Engineer: The target is bacterial lactoylglutathione lyase: MLRTDHVALPVSDMDEAIKFYVEKLGLPLLSREVDPVQQEEFTFLALEGGNLELLKSLAHPFEKPQLKPPYCPHLALATEDMTATLKLIEEQHLPIVTGPLKIEDKVTWLYIADPDNNVIEFVQWLAQ

The starting nanobody, numbered sequentially along its chain, is: EVQLVESGGGVVQPGRSLRLSCAASGFTFSSYSMHWVRQAPGKGLEWIGNIARKGETYYNPSLKSLVTISRDDSTNTLYLQMNSLRAEDTAIYYCARVDTGGRRRGTYDYWGKGTLVTVSS

The two are predicted to dock like this:
Amino acid sequence: MLRTDHVALPVSDMDEAIKFYVEKLGLPLLSREVDPVQQEEFTFLALEGGNLELLKSLAHPFEKPQLKPPYCPHLALATEDMTATLKLIEEQHLPIVTGPLKIEDKVTWLYIADPDNNVIEFVQWLAQ
Amino acid sequence: EVQLVESGGGVVQPGRSLRLSCAASGFTFSSYSMHWVRQAPGKGLEWIGNIARKGETYYNPSLKSLVTISRDDSTNTLYLQMNSLRAEDTAIYYCARVDTGGRRRGTYDYWGKGTLVTVSS
């Protein structure tokens, strides 16, 4: 059976990305390595059900994409407390792309951008 | 055979400091990133931080001001210094190794049995 191993996001500056995902968002940093054959630096962060890979090309410059609907691809992270998440976003000055949005009695979510315009969703499901 | 053995746990009063050790054997310790993880009663695993092969450290931001991770490659020992301990720091503390070989590594492949720290008056 297939299972999630990891999702990769391109980053232009690994220190900036680690600051965003580890220091600001609190994701565990599992490893940080350089592959000199492929000319890449990669960092693995822990998620439930798989990992997040931050991947930097050492051979090619990164061009930051424009943010436009439907804001894909994105990585969605569940929160148990959207109010606390919004406070974190404000305190850390994380750029909101859109939201908060909701479907009444079901779900609330929003999108932020990381330093390279990778789109991250925070989502809170109302339990039934 | 890879072995990780934690020590230094026990009962300690709030506000005190405690230093945990992890003795490693059966592998080239200096070639691996080493991690501390804890599990409080009734909770899931919580990453504390790591120290990379070259000595860089990364910490859970909620614990960063309270903990310091170090390693001594000459004695194959990983350390966790904890300061200003609180009741919520009561947990089993584990050291763990992350497989950093190859491209798609990023899992804890070996764990110690843990050492219990109880913070209580």
């Amino acid at each position: 059976m297939l299972r999630t191993d990891h999702v990769a996001l391109p980053v232009s500056d690994m220190d900036e990305a680690i600051k965003f995902y580890v220091e600001k968002l609190g994701l565990p940093l599992l490893s940080r390595e350089v592959d000199p054959v492929q000319q890449e630096e990669f960092t693995f962060l822990a998620l439930e059900g798989g990992n997040l890979e931050l991947l930097k090309s050492l051979a090619h410059p990164f061009e930051k994409p424009q943010l436009k609907p439907p804001y894909c691809p994105h990585l969605a992270l569940a929160t148990e407390d959207m109010t606390a998440t919004l406070k974190l976003i404000e305190e850390q000055h994380l750029p909101i792309v859109t939201g908060p949005l909701k479907i009444e009695d079901k779900v609330t979510w929003l999108y932020i951008a990381d330093p390279d315009n990778n789109v991250i969703e925070f989502v809170q499901w109302l339990a039934q | 055979e890879v072995q990780l053995v934690e020590s230094g746990g026990g009962v300690v009063q709030p506000g005190r400091s405690l230093r945990l050790s992890c003795a490693a054997s059966g592998f080239t310790f200096s070639s691996y990133s080493m991690h501390w993880v804890r599990q409080a009663p009734g909770k899931g695993l919580e990453w504390i931080g790591n120290i990379a092969r070259k000595g860089e450290t990364y910490y859970n931001p909620s614990l960063k001001s309270l903990v310091t991770i170090s390693r001594d490659d000459s004695t194959n020992t990983l350390y966790l210094q904890m300061n200003s301990l609180r009741a919520e720091d009561t947990a089993i503390y584990y050291c763990a190794r992350v497989d950093t070989g190859g491209r798609r590594r990023g899992t804890y492949d070996y764990w110690g049995k843990g050492t219990l720290v109880t913070v209580s008056s």

Analyst: Every structure and effect on binding described here is computed, not measured.

Engineer: What's the likely effect of mutating the binder from T to P at position 100 and R to K at position 104?

Analyst: Likely a large loss in binding. Binder T100 rests against target E33, while binder R104 has no stable partner. The mutant cannot be placed reliably. Proline may restrict the CDR3 loop, but neither mutation is tested alone.

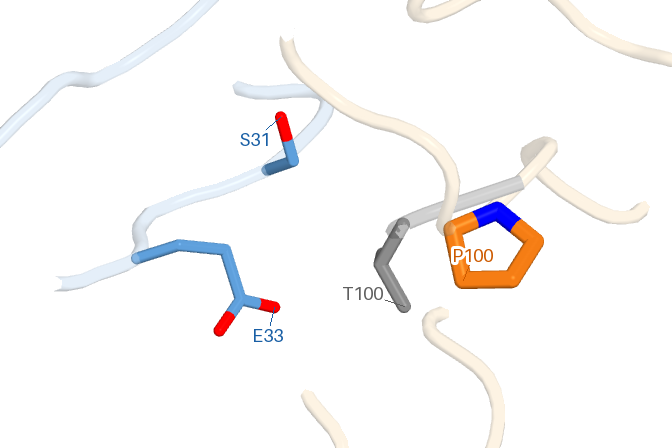
T to P at position 100 near target S31 and E33, with the old side chain gray, the new one orange and target residues blue. The close-ups each come from a single predicted structure, whose polar contacts are dashed; the text goes by what most predictions agree on, which may be fewer bonds.

Engineer: Tell me plainly whether E to Q at position 56 with G to Y at position 106 helps or harms binding.

Analyst: Harms, by prediction. Neither residue at 56 makes steady contact. Y106 keeps the backbone hydrogen bond to target N51 and adds contacts with target L30, S31, E33, F42 and F44. But the binder shifts, losing hydrogen bonds from its H35 and Y58, so accommodating the ring may cost more than it gains.

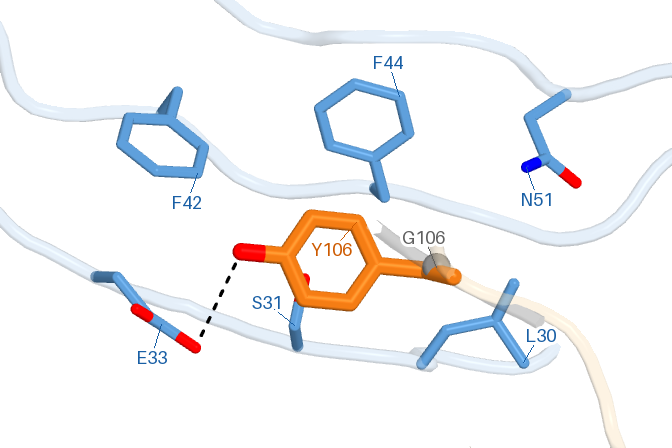
G to Y at position 106, with target L30, E33, F44 and N51.

Engineer: Where does R to T at position 104 with R to F at position 105 land relative to the parent sequence?

Analyst: Below it in predicted binding. Of the two arginines, only R105 even grazes the target, at F44. The mutant has no dependable placement, so contacts don't explain the loss.

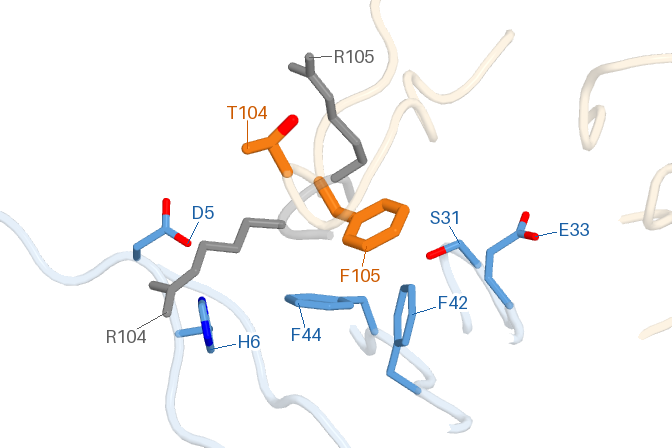
R to T at position 104 and R to F at position 105, near target F42 and F44.

Engineer: Do S to Y at position 33 and R to H at position 103 affect binding?

Analyst: They don't appear to in the model, so the parent sequence stays. Binder S33 only brushes target L30, whereas Y33 lies against target S31 and R32, hydrogen-bonding to the latter's backbone. Position 103 stays unengaged. Binder R104 gains salt bridges while T100 loses its contact, so gains and costs may cancel.

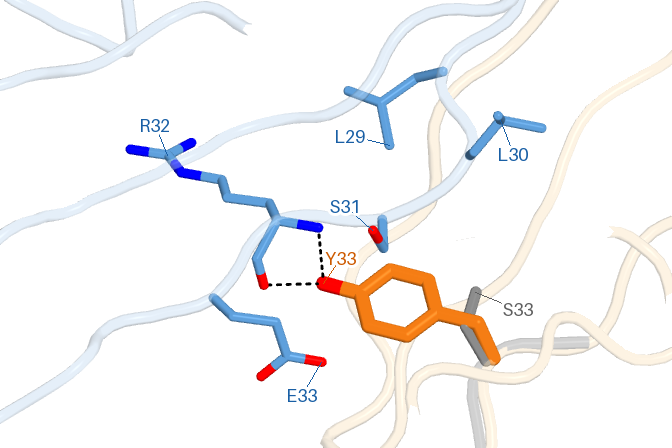
S to Y at position 33, with target L30, S31 and R32.

Engineer: Do H to D at position 35 and Y to E at position 108 leave binding better or worse?

Analyst: Far worse, as predicted, with no reliable binding geometry. Binder H35 and Y108 both press against target L30, and H35 hydrogen-bonds to its backbone. Two carboxylates probably make poor neighbors for that hydrophobic side chain.

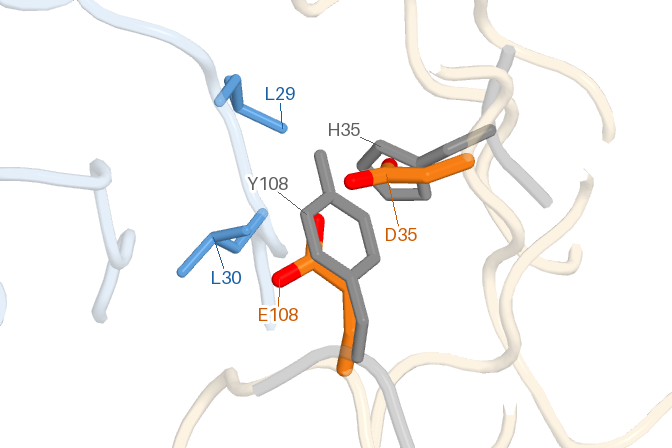
H to D at position 35 and Y to E at position 108, with target L29 and L30.

Engineer: Is A to L at position 52 with R to T at position 105 harmful or helpful?

Analyst: Helpful, the prediction suggests, and this becomes the parent sequence. Unlike alanine, L52 just reaches target L29 and R32. T105 skims target F44, as arginine does, and also S31. Binder W47 loses contact with target L27. These small changes don't clearly explain the gain.

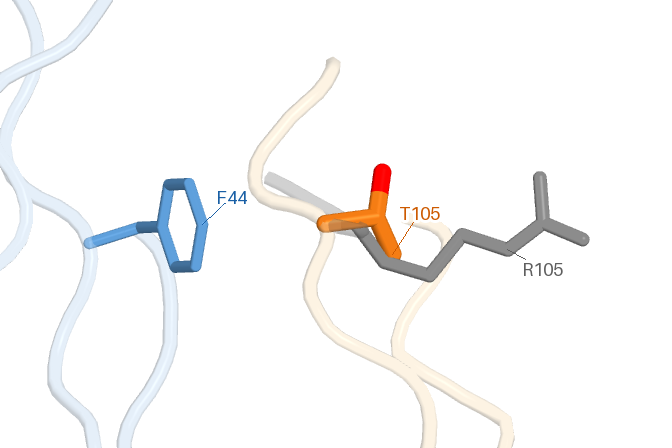
R to T at position 105, with target F44.

Engineer: What's the likely effect of G to A at position 106 and Y to F at position 108?

Analyst: Likely a gain in binding, and both carry forward. A106 keeps the backbone hydrogen bond to target N51 and now nestles against target L30 and F44. F108 preserves tyrosine's contact with L30. A methyl at 106 may fill space without tyrosine's disruption there, though either mutation could contribute.

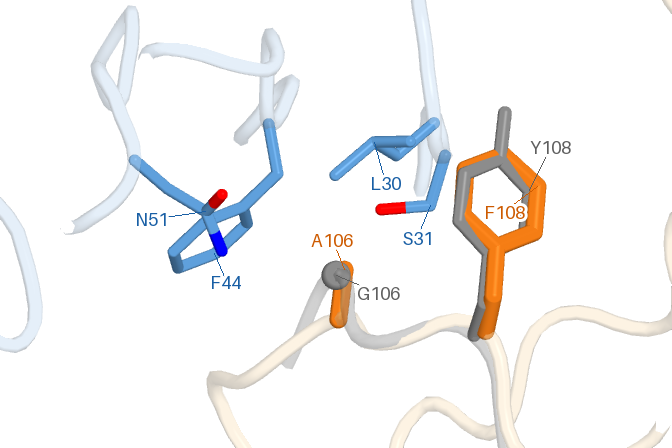
G to A at position 106 and Y to F at position 108, with target L30, F44 and N51.

Engineer: Does H to L at position 35 with R to D at position 104 help or harm?

Analyst: It harms predicted binding greatly. L35 loses histidine's hold on target L30. In this parent sequence, R104 forms salt bridges with target E40 and E53 and leans on F42 and F44. Aspartate gives those up and puts a negative charge near E53, probably repelling it.

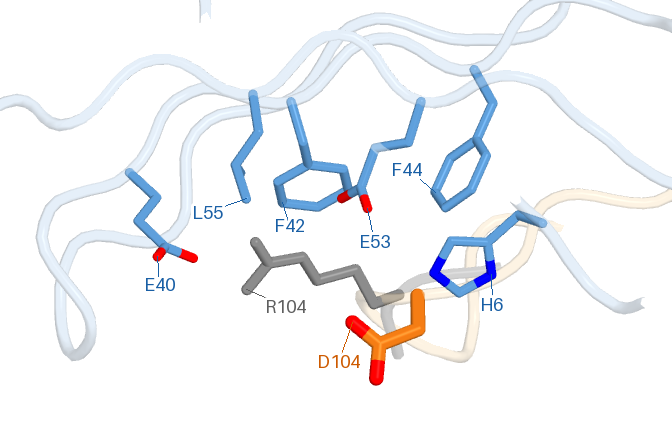
R to D at position 104, with target E40, F42, F44 and E53.

Engineer: Where does the design with T to S at position 105 and F to N at position 108 land?

Analyst: Below the parent sequence in modelled binding. Position 105 grazes target F44 either way. N108 hardly reaches target L30, and binder H35 loses its hydrogen bond there. A small polar amide probably covers leucine less well than a ring.

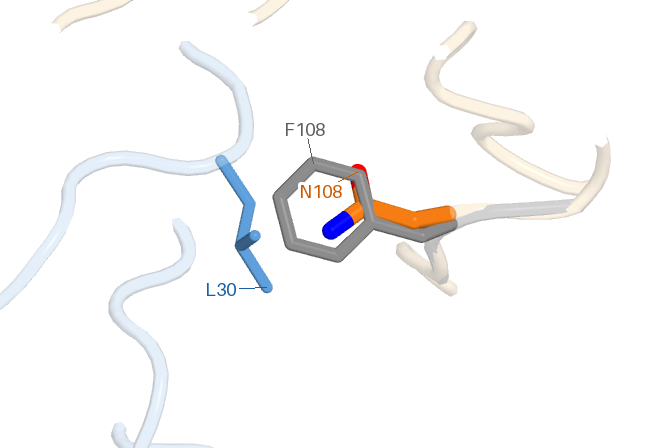
F to N at position 108, with target L30.

Engineer: Tell me whether T to I at position 105 with F to K at position 108 affects binding.

Analyst: It seems to: predicted binding weakens sharply. K108 loses the ring's contact with target L30, and I105 brushes L30 instead of F44. The binder moves, and its R104 lets go of target E40, F42 and F44. Charge at 108 may again be unsuitable.

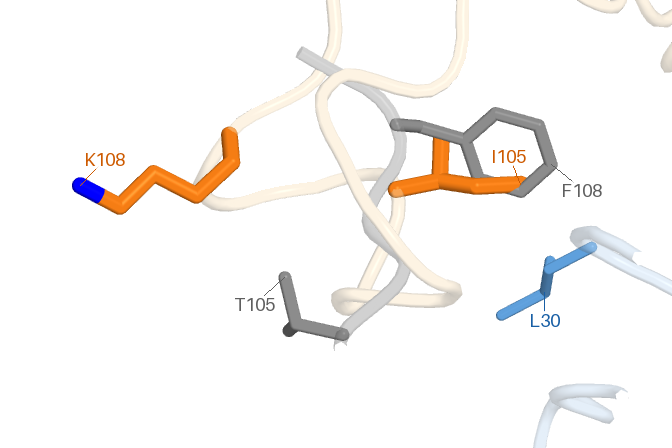
T to I at position 105 and F to K at position 108 by target L30, with the old binder laid onto the new pose.

Engineer: Is binding better or worse with H to Y at position 35 and Y to E at position 58?

Analyst: Much worse in the prediction, which finds no trustworthy arrangement. Binder Y58 covers target I18 and L29 and hydrogen-bonds to R32. Glutamate probably suits that hydrophobic patch poorly, while tyrosine at 35 may crowd histidine's site beside target L30.

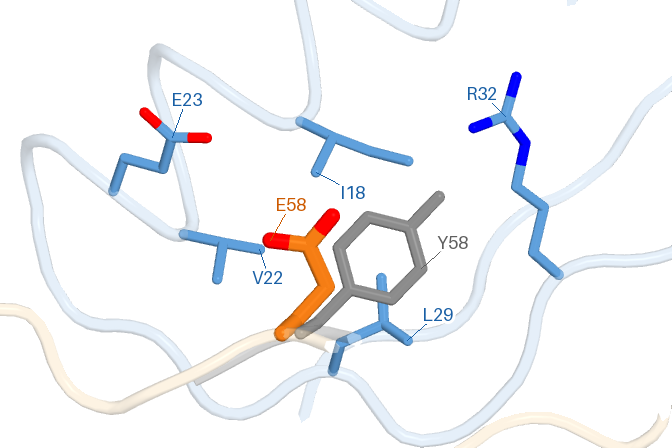
Y to E at position 58, with target I18, L29 and R32.

Engineer: Is H to M at position 35 with N to H at position 50 harmful or helpful?

Analyst: Very harmful, according to the model. Both new residues touch target L30, but the hydrogen bonds from binder H35 and N50 to the backbones of target L30 and L29 disappear. H50 bonds to L30's backbone instead, which apparently cannot replace the original arrangement.

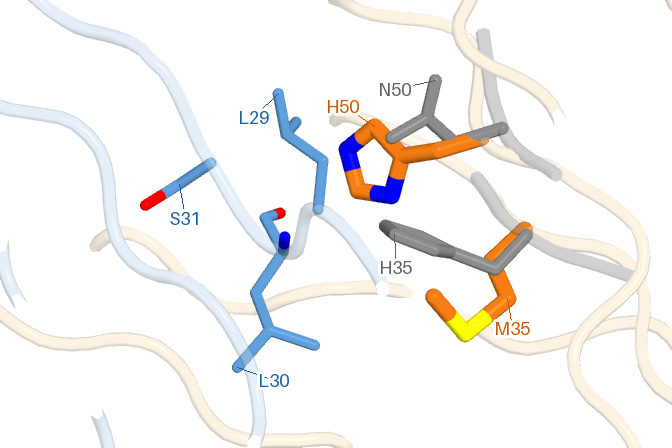
H to M at position 35 and N to H at position 50, with target L29 and L30.

Engineer: What's the likely effect of Y to F at position 58 and R to F at position 104?

Analyst: Likely a loss in binding. F58 still covers target I18 and L29 but lacks the hydroxyl to bond with R32. F104 trades arginine's contacts, including its salt bridges, for target H6. Either loss may matter, although binder R103 gains a salt bridge to target D35.

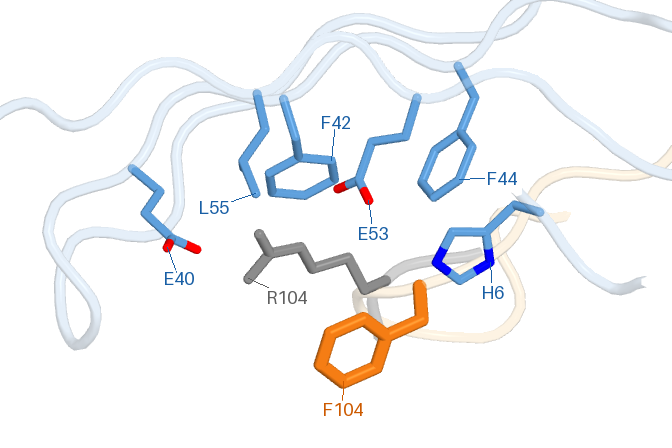
R to F at position 104, with target H6, E40 and E53.

Engineer: Do Y to I at position 58 and Y to L at position 59 help or harm?

Analyst: They harm computed binding severely. I58 retains target L29 but loses I18 and R32, while position 59 skims target V22 either way. Binder E56 also ends up near target D15, a like charge. Isoleucine probably lacks the reach needed at 58.

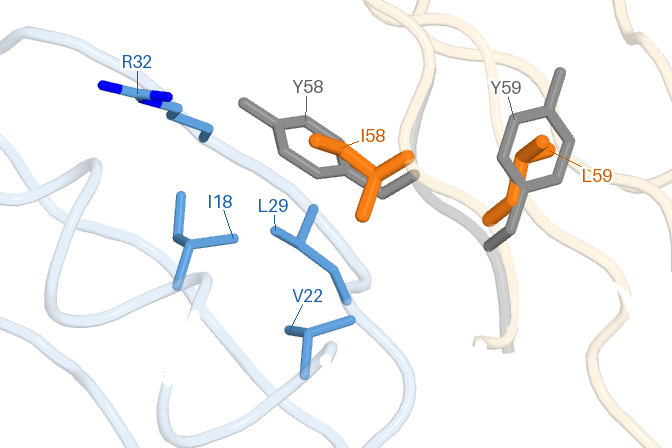
Y to I at position 58 and Y to L at position 59, with target I18, V22, L29 and R32.

Engineer: Where does T to N at both positions 105 and 107 land relative to the parent sequence?

Analyst: Above it in predicted binding, so both are kept. Where threonine only grazes target F44, N105 sits against it and hydrogen-bonds to target D5 and N51. Position 107, previously unengaged, lightly meets N51. The new bonds plausibly outweigh the packing that binder R104 loses, though the mutations aren't separated.

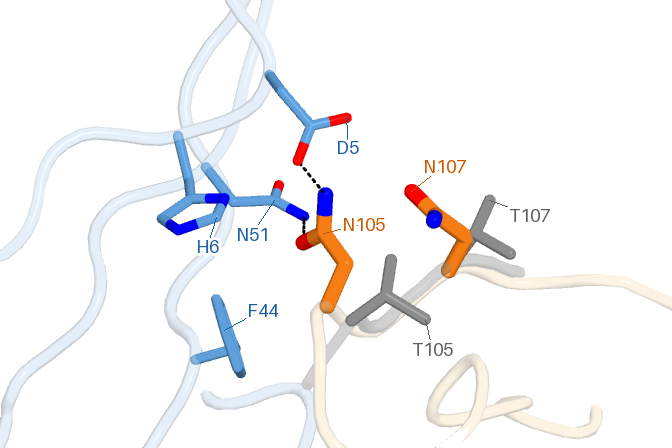
T to N at positions 105 and 107, with target D5, F44 and N51.

Engineer: Do N to D at position 50 and R to D at position 103 affect binding?

Analyst: They seem to: modelled binding falls steeply. D50 loses the hydrogen bond to target L29's backbone, perhaps because aspartate lacks asparagine's donor group. In this parent sequence, R103 forms a salt bridge with target D35 and rests on F42; D103 does neither.

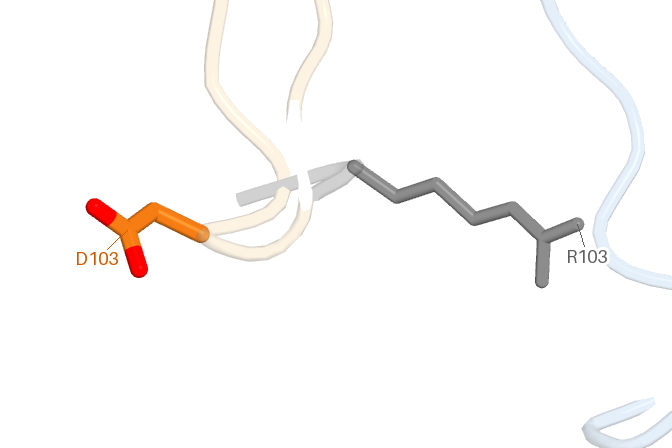
R to D at position 103, with the old binder laid onto the new pose and no target residue close enough to draw.

Engineer: Do Y to L at position 58 and N to Y at position 105 leave binding better or worse?

Analyst: Far worse by prediction, with no credible bound structure. Leucine cannot reproduce Y58's hydrogen bond to target R32, and tyrosine may be too bulky where N105 bonds to target D5 and N51.

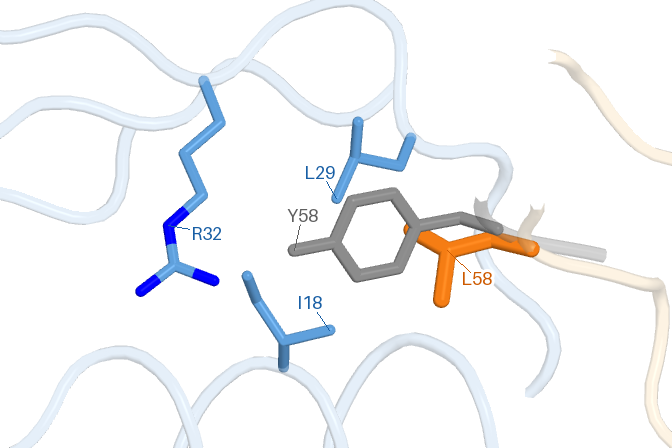
Y to L at position 58, with target I18, L29 and R32.

Engineer: Which design is best overall?

Analyst: The one carrying L52, N105, A106, N107 and F108, predicted to bind far better than the start: EVQLVESGGGVVQPGRSLRLSCAASGFTFSSYSMHWVRQAPGKGLEWIGNILRKGETYYNPSLKSLVTISRDDSTNTLYLQMNSLRAEDTAIYYCARVDTGGRRNANFDYWGKGTLVTVSS

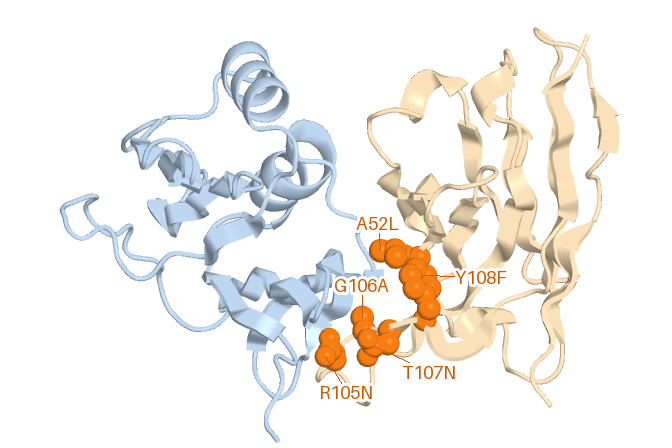
The final complex, with the target pale blue, the binder pale orange and side chains that differ from the start as orange spheres.

Engineer: What does this target want from a binder?

Analyst: The predictions favor a grip on target L29 and L30, with binder H35 and N50 hydrogen-bonding to their backbone and W47, a small A106 and an aromatic ring at 108 packing around them. They favor tyrosine at 58, combining hydrophobic contact with a bond to target R32, and asparagine at 105, reaching target D5 and N51.

Around that core, binder R53, K64 and R103 pair with target E33, E23 and D35, respectively, and binder E56 with target R32.

Because mutations come in pairs, individual preferences remain inferences. Still, the predictions argue against replacing binder H35, N50 or Y58, and against acids at 103 or 104, bulky rings at 105 or 106, and charged or small polar residues at 108.